# Antibody variants against Treponema pallidum CheY

The target is the chemotaxis protein CheY from Treponema pallidum.

Target sequence: MISKQDFPTINDRVPAGQKPNGAPYRVLVVDDSMFVSKQIGQILTSEGYEVADTAVDGVDGVEKYKAMSPGVDLVTMDITMPKMDGITALEKILEFDKNAKVVIISALGKEELVKKALLLGAKNYIVKPLDRKKVLERIASVLK

Starting antibody Fv: VH: EVTLKESGPALVKPTQTLTLTCTFSGFSLSTDGVGVGWIRQPPGKALEWLANIDSDGSKHYNPSLKNRLTISKDTSKNQVVLTMTNMDPVDTATYYCARTTFIGNDVWGQGTMVTVSS VL: DIQMTQSPSSLSASVGDRVTITCLASEDIGLYLAWYQQKPGKAPKLLIYAADLLESGVPSRFSGSGSGTDYTLTISSLQPEDFATYYCQQYSGPPLTFGGGTKVEIK

Computed backbone of the complex, before any changes:
């Protein structure tokens, strides 16, 4: 008799937020909006990512990336922030770690800033308003 | 203003070696994430990528042609040089150089036509 | 190596038509997909980068979409100056392969 005991259950899928070894990808979320940070965090944790920390501006983001390195797999980086904007923060993170994986978060109508970020070495971008499917697709493509 | 211009012979005999020079201005190959590539196009045919050289000196070649291609740069002269050995009439094409960045080939030279004929 | 399969190889269309050109990558290239326009006797011109971002000066009737392996260039209302050959290219990594091209001709 071929029974369930002879074949393992195959209902479990590997969440997109898991590395091959089963540990979660660790994401630093940099955004001056608490609402956006929470929204990104909820999307990420729904697929098994770990939000390693959040940062409220570019200075905070750069400091936290350096303090946690090499423990951050990906950064989501809003462009427009007080003290230090996301373009400047991107540059400083890449100066510290040339292999840093940064995904830019942009408002509508900021295409030239997105182009600038991509030219500097940002790995992907996401345009607000945040769509769960698009956020997860663009983050997953960077981590492959 | 970023520009690139190809120079080299318009006519090459079969078996000879083609040497093409790309001279560019408005950017430097010392900038991280910037490179120069070569692309060719036979008359009426599709674009074919040939080779790239990046700011860090990394070189990449079309696998079907890699034994025939050599790419090099002189950053101080803003030049990239492509050498292609053992030319054949099927290599008759327009040869382009183009800047390669994280947004693709964003600026192209005008191209130079190379005819391979006895 | 990443192969780029572009279709159709040619098409005939009238001014005002909606035109769709597709490009299939043999593996996931993320957003590293560019579209180029080439007119006879001219060098290719970058139209779209990162799959869906328009280069400066490109008319809004051009749009790009897609992710993973499937990508599309759309011209919403074809104009006389749009009759040209279009190429996709993956630039996620070497070899930086081009699609075979799509020649858009006047019907």
């Amino acid at each position: 008799m071929i029974s369930k005991q002879d074949f393992p259950t195959i209902n479990d899928r590997v969440p997109a937020g898991q590395k091959p070894n089963g540990a979660p990808y660790r994401v630093l979320v940099v955004d001056d909006s608490m609402f956006v940070s929470k929204q990104i965090g909820q999307i990420l944790t729904s697929e098994g990512y770990e939000v390693a920390d959040t940062a409220v501006d570019g200075v905070d983001g750069v400091e936290k990336y350096k303090a946690m390195s090499p423990g951050v797999d990906l950064v989501t980086m809003d462009i427009t922030m007080p003290k230090m904007d996301g373009i400047t923060a991107l540059e400083k993170i890449l100066e510290f770690d040339k292999n840093a994986k940064v995904v830019i978060i942009s408002a509508l109508g900021k295409e030239e800033l997105v182009k600038k970020a991509l030219l500097l070495g940002a790995k992907n971008y996401i345009v607000k308003p945040l769509d769960r499917k698009k956020v997860l697709e663009r983050i997953a493509s960077v981590l492959k | 203003e970023v520009t690139l211009k190809e120079s080299g012979p318009a006519l090459v005999k079969p078996t000879q070696t083609l040497t093409l020079t790309c001279t560019f201005s408005g950017f430097s190959l010392s900038t991280d994430g910037v490179g120069v590539g070569w692309i060719r196009q036979p008359p009426g045919k599709a674009l074919e990528w040939l080779a790239n050289i990046d700011s860090d000196g990394s070189k990449h070649y079309n696998p079907s042609l890699k034994n025939r291609l050599t790419i090099s740069k002189d950053t101080s002269k803003n030049q990239v040089v492509l050498t292609m050995t053992n030319m054949d009439p099927v290599d008759t094409a327009t040869y382009y150089c183009a800047r390669t960045t994280f947004i693709g080939n964003d600026v192209w030279g005008q191209g130079t036509m190379v005819t391979v004929s006895s | 190596d990443i192969q780029m399969t572009q279709s159709p190889s040619s098409l005939s269309a009238s001014v005002g038509d909606r035109v769709t050109i597709t490009c299939l990558a043999s593996e996931d290239i993320g957003l590293y997909l560019a579209w180029y326009q080439q007119k006879p006797g001219k060098a290719p011109k970058l139209l779209i980068y990162a799959a869906d971002l328009l280069e400066s000066g490109v008319p809004s009737r051009f749009s790009g979409s897609g992710s993973g392996t499937d990508y599309t260039l759309t011209i919403s209302s074809l104009q006389p100056e749009d009759f040209a050959t279009y190429y996709c290219q993956q630039y996620s990594g070497p070899p930086l392969t081009f699609g075979g091209g799509t020649k858009v001709e006047i019907k």

All structures and binding effects here are model predictions, and experiments might show otherwise.

## 1. LC S92E

The predicted effect of S92E in the light chain (LC; each chain is numbered sequentially) is detrimental. This CDR-L3 serine has no steady contact with CheY, yet with glutamate the antibody cannot be placed confidently on the target. The contacts do not explain why. The starting design remains the reference, the best so far.

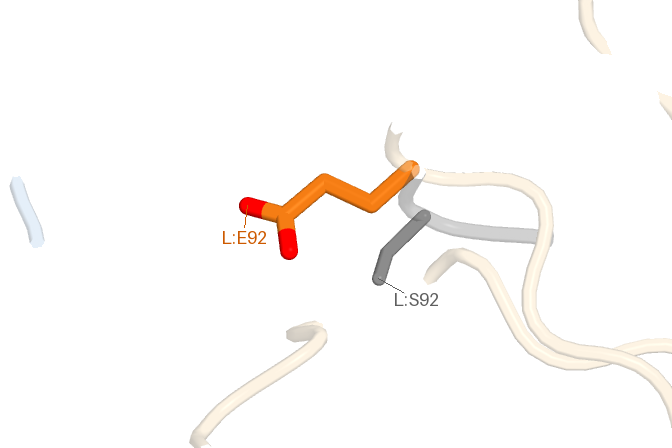
LC S92E, with the old side chain gray and the new one orange; target residues, blue in close-ups, are too distant to be drawn here. Dashes in these pictures mark polar contacts in a single prediction; the discussion ignores those that don't recur across predictions.

## 2. HC I103E

Swapping in I103E on the heavy chain (HC) is expected to weaken binding. The CDR-H3 isoleucine rests against CheY K115 and L119, whereas the mutant has no reliable bound arrangement. Glutamate might seem a partner for lysine, but its charge probably suits the leucine and the lysine's hydrocarbon stem poorly.

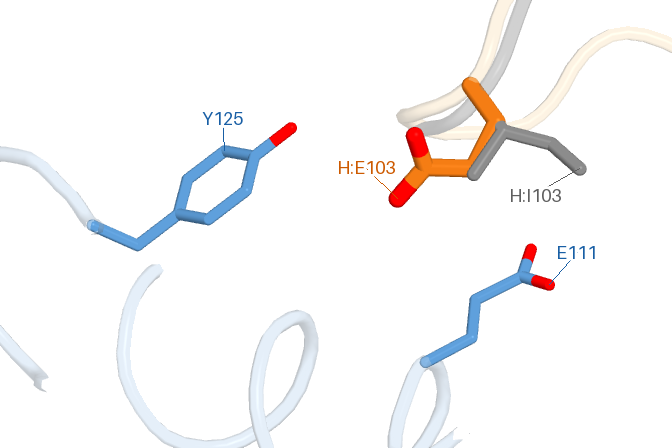
HC I103E with CheY E111 and Y125, the old binder overlaid on the new pose.

## 3. LC Y49K

The replacement is LC Y49K, and predicted binding declines. This framework tyrosine lies against CheY K115 and L118, and with lysine the binding mode becomes uncertain. Losing a broad ring and putting a positive charge beside the target's K115 could both contribute.

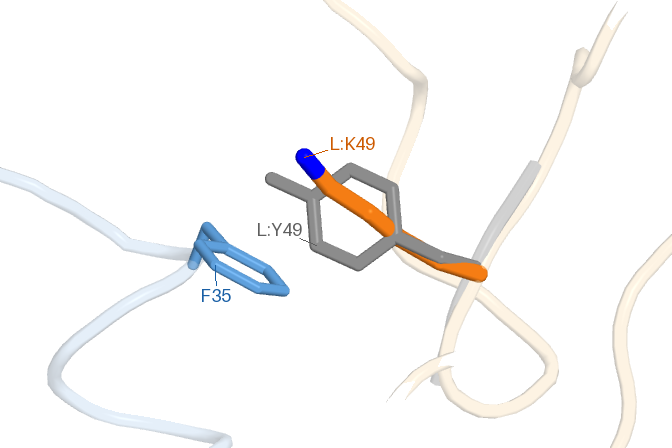
LC Y49K with CheY F35, the old binder overlaid on the new pose.

## 4. HC I103Q

The modelled effect of HC I103Q is unfavorable. Isoleucine's packing against CheY K115 and L119 again gives way to an uncertain complex. Glutamine is uncharged, so charge alone cannot explain both mutants at this position. A need for nonpolar surface fits both.

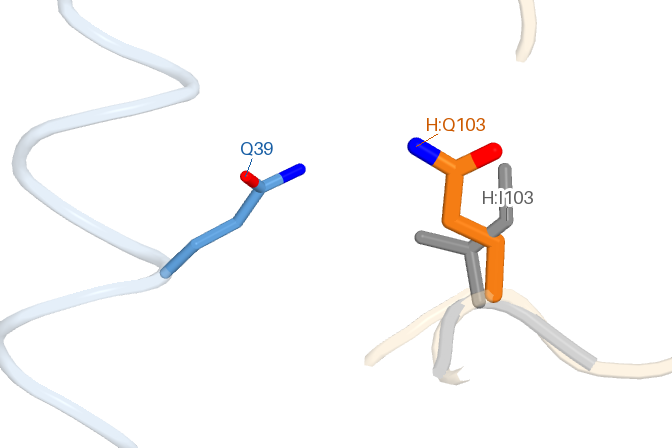
HC I103Q with CheY Q39, the old binder overlaid on the new pose.

## 5. HC F102Y

Swapping in HC F102Y is predicted to make a slightly stronger binder. In CDR-H3, either ring covers CheY L119, L120 and G121. Tyrosine's hydroxyl gains no evident partner, so the contacts leave the small benefit unexplained. This mutant becomes the reference.

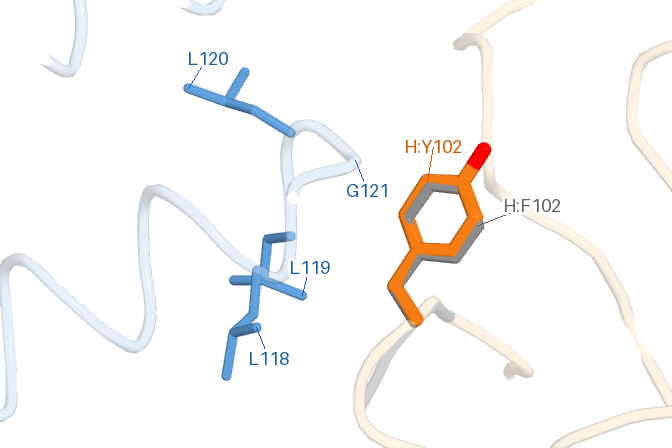
HC F102Y beside CheY L118, L119, L120 and G121.

## 6. LC L31E

With LC L31E, the computed outcome is a large decline. The CDR-L1 leucine meets N124 on a CheY strand, while the mutant cannot be positioned reliably. Partly burying a carboxylate where a nonpolar side chain sat may be too costly.

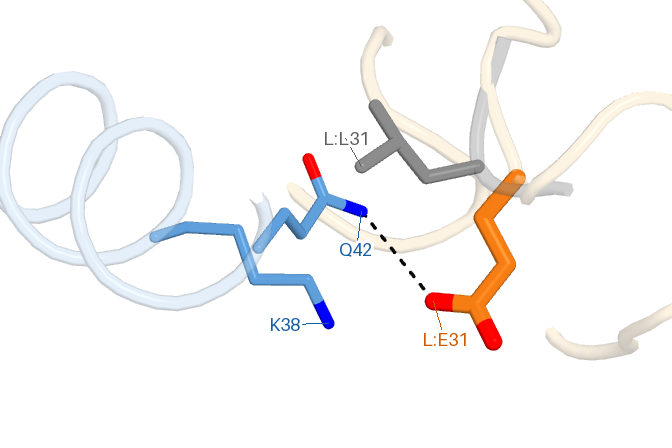
LC L31E with CheY K38 and Q42, the old binder overlaid on the new pose.

## 7. LC S92E

The predicted effect of LC S92E, now alongside HC Y102, is favorable. Neither serine nor glutamate holds a steady target contact in this comparison, so no direct interaction explains the gain. Only HC F102Y separates this mutant from the first, a caution against judging a replacement in a single background. The reference now carries both.

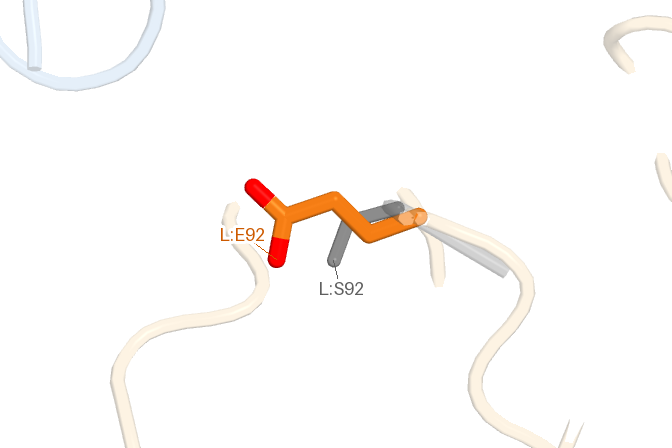
LC S92E, with no target residue near enough to draw.

## 8. LC L31I

Swapping in LC L31I is expected to leave binding about equally good. Isoleucine keeps leucine's contact with CheY N124 and also reaches Y125 and R138. LC Y32 gains a hydrogen bond to the target's K123 backbone, and LC D52 a salt bridge to its K134. However, HC Y102 loses its packing against CheY L119 and L120. Gains and losses plausibly cancel, and the reference keeps leucine.

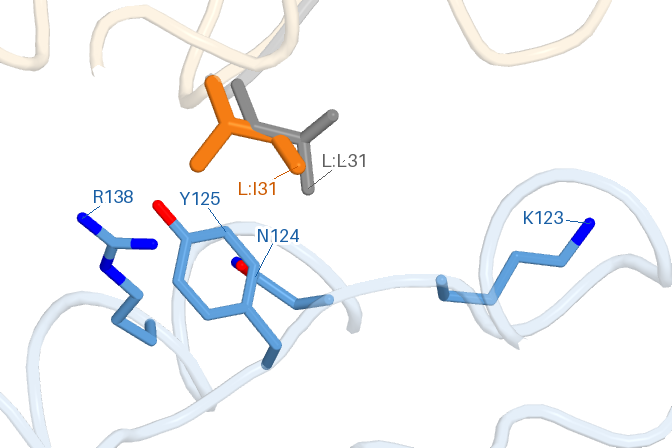
LC L31I among CheY K123, N124, Y125 and R138.

## 9. HC Y102V

The replacement is HC Y102V, and modelled binding falls sharply. Tyrosine spans CheY L119, L120 and G121, but valine yields no dependable complex. Short and branched near the backbone, it probably cannot reach across the surface that both rings cover.

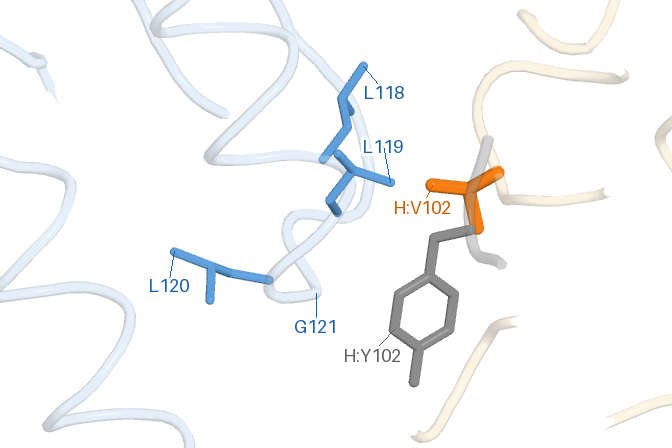
HC Y102V beside CheY L118, L119, L120 and G121.

## 10. LC G30Y

The predicted effect of LC G30Y is strongly detrimental. This CDR-L1 glycine only grazes CheY S141, and tyrosine leaves the antibody's placement uncertain. A light contact need not mean spare room: the ring may crowd the target helix, or the loop may need glycine's backbone freedom.

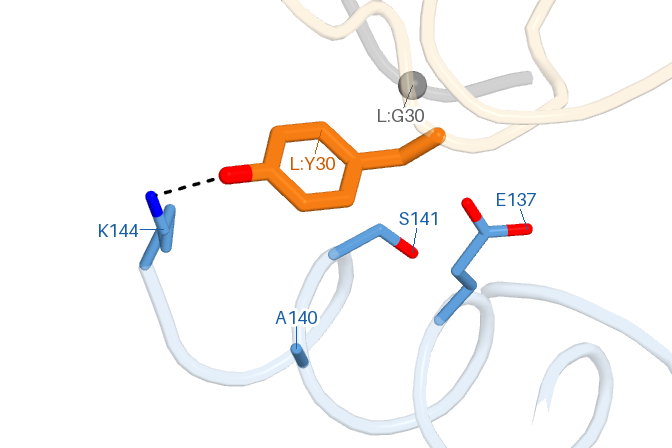
LC G30Y near CheY E137, A140, S141 and K144.

## 11. LC Y49K

Swapping LC Y49K into the current reference is predicted to give a much weaker binder. The ring that lies against CheY K115 and L118 is removed, and again no trustworthy arrangement emerges. A decline in both backgrounds strengthens the inference that lysine cannot stand in for this packing.

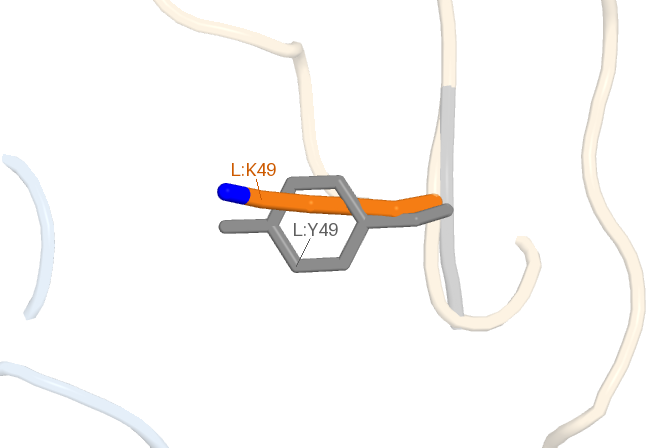
LC Y49K, the old binder overlaid on the new pose, with no target residue near enough to draw.

## 12. LC G93L

With LC G93L, the computed outcome is a steep decline. The CDR-L3 glycine has no lasting target contact, and the mutant has no well-defined binding mode. Leucine may distort the loop, though the contacts themselves offer no explanation.

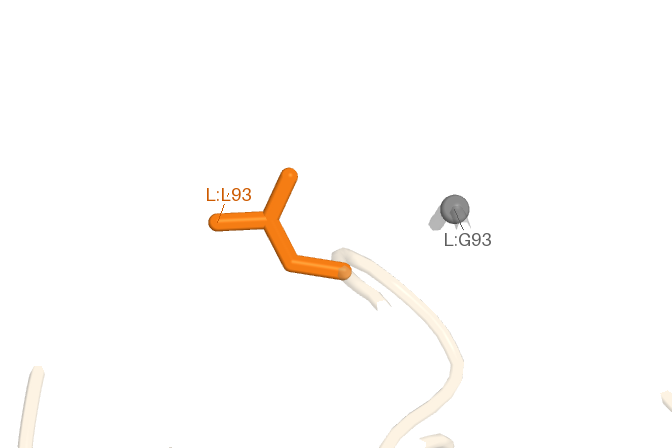
LC G93L, with no target residue close enough to show.

## 13. LC A50M

The modelled effect of LC A50M is roughly neutral. In CDR-L2, alanine brushes CheY L118 and Y125, whereas the longer methionine packs against L118 and N124. LC Y32 gains a hydrogen bond to the target's K123 backbone, and LC S56 one to its K115. Meanwhile LC L31 trades CheY N124 for R138, and HC Y102 loses CheY L119. The added bulk seems to redistribute contacts without net benefit, so alanine stays.

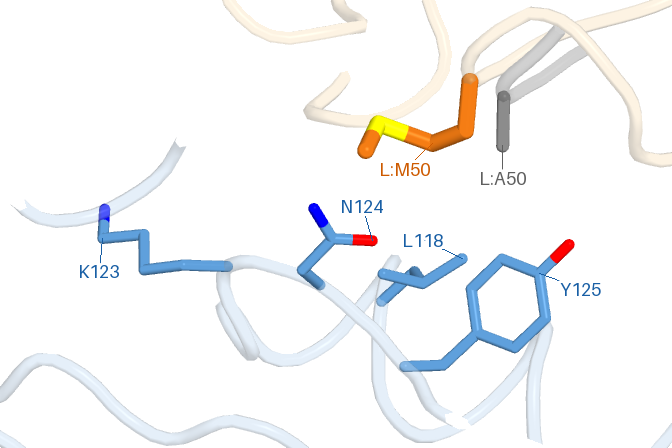
LC A50M among CheY L118, K123, N124 and Y125.

## 14. HC T101L

Swapping in HC T101L is expected to weaken binding greatly. The CDR-H3 threonine sits against CheY L119, and with leucine the complex cannot be modelled confidently. Pairing two leucines sounds attractive, but the loop may require threonine's compact shape or its hydroxyl.

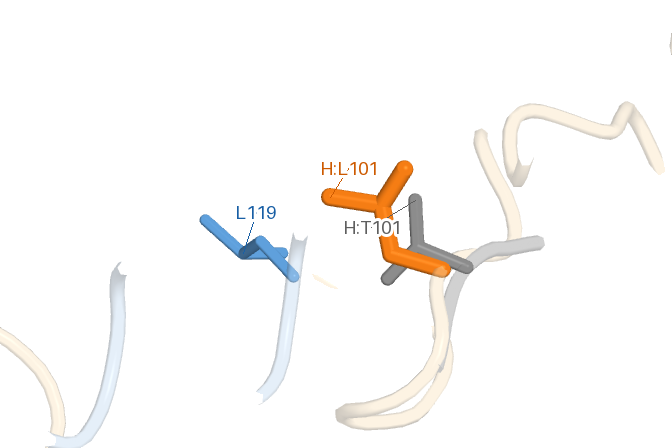
HC T101L beside CheY L119.

## 15. HC Y102R

The replacement is HC Y102R, and predicted binding improves greatly. Arginine gives up tyrosine's contact with CheY L120, keeps those with L119 and G121, and adds a hydrogen bond to the L119 backbone. Its long stem probably supplies the reach valine lacks, while its tip can donate to a carbonyl, a group often left exposed at a helix end. This mutant becomes the reference.

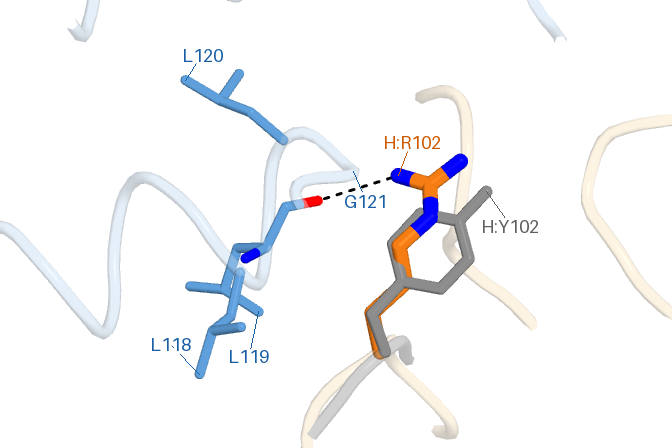
HC Y102R beside CheY L118, L119, L120 and G121.

## 16. LC G30S

The predicted effect of LC G30S is detrimental. Glycine only skims CheY S141 and K144, while serine packs against both and hydrogen-bonds to K144 and the S141 backbone. However, LC D28 loses its salt bridge to CheY K144, LC L31 its packing against CheY N124, and LC S67 its hydrogen bond to CheY E137. As with tyrosine, adding a side chain may displace the loop. The reference keeps glycine.

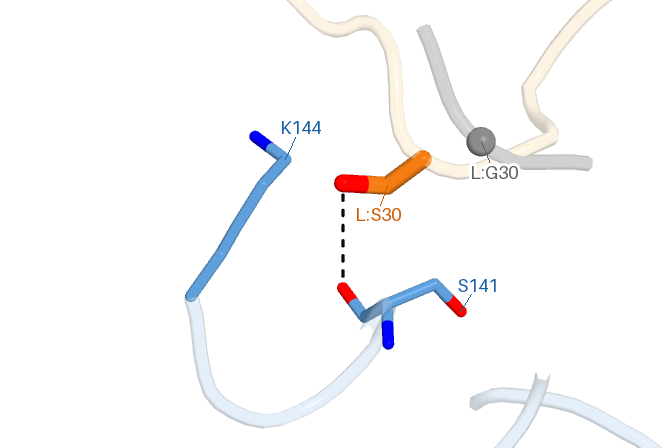
LC G30S beside CheY S141 and K144.

## What CheY wants from a binder

The best design is mutant 15, which carries HC F102R and LC S92E relative to the start and is predicted to bind far better.

Final sequence: VH: EVTLKESGPALVKPTQTLTLTCTFSGFSLSTDGVGVGWIRQPPGKALEWLANIDSDGSKHYNPSLKNRLTISKDTSKNQVVLTMTNMDPVDTATYYCARTTRIGNDVWGQGTMVTVSS VL: DIQMTQSPSSLSASVGDRVTITCLASEDIGLYLAWYQQKPGKAPKLLIYAADLLESGVPSRFSGSGSGTDYTLTISSLQPEDFATYYCQQYEGPPLTFGGGTKVEIK

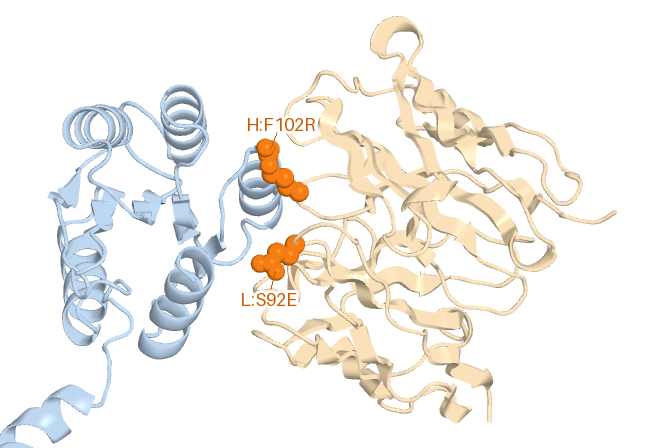
The final complex, with CheY pale blue, the antibody pale orange and side chains that differ from the start as orange spheres.

The predictions favor close packing on the CheY helix bearing K115, L118 and L119, supplied by compact HC T101, nonpolar HC I103 and aromatic LC Y49. At HC 102 they favor a long side chain, with arginine, which also bonds to the target backbone, the best of those tried. On the neighboring strand, leucine or isoleucine at LC 31 meets CheY N124, and LC L53 covers CheY Y125.

Polar contacts complete the modelled interface. LC E55 pairs with CheY K115, LC D52 with CheY R138 and Y125, and LC S56 and S67 with CheY E112 and E137 respectively, although no mutant tests these positions. LC D28 and E92 both form salt bridges to CheY K144 in the final model, though the E92 bridge is not seen when that replacement is adopted.

The predictions disfavor glutamate or glutamine at HC 103, valine at HC 102, leucine at HC 101, lysine at LC 49 and glutamate at LC 31. They favor keeping glycine at LC 30 and 93, and weighing every new contact against those lost elsewhere.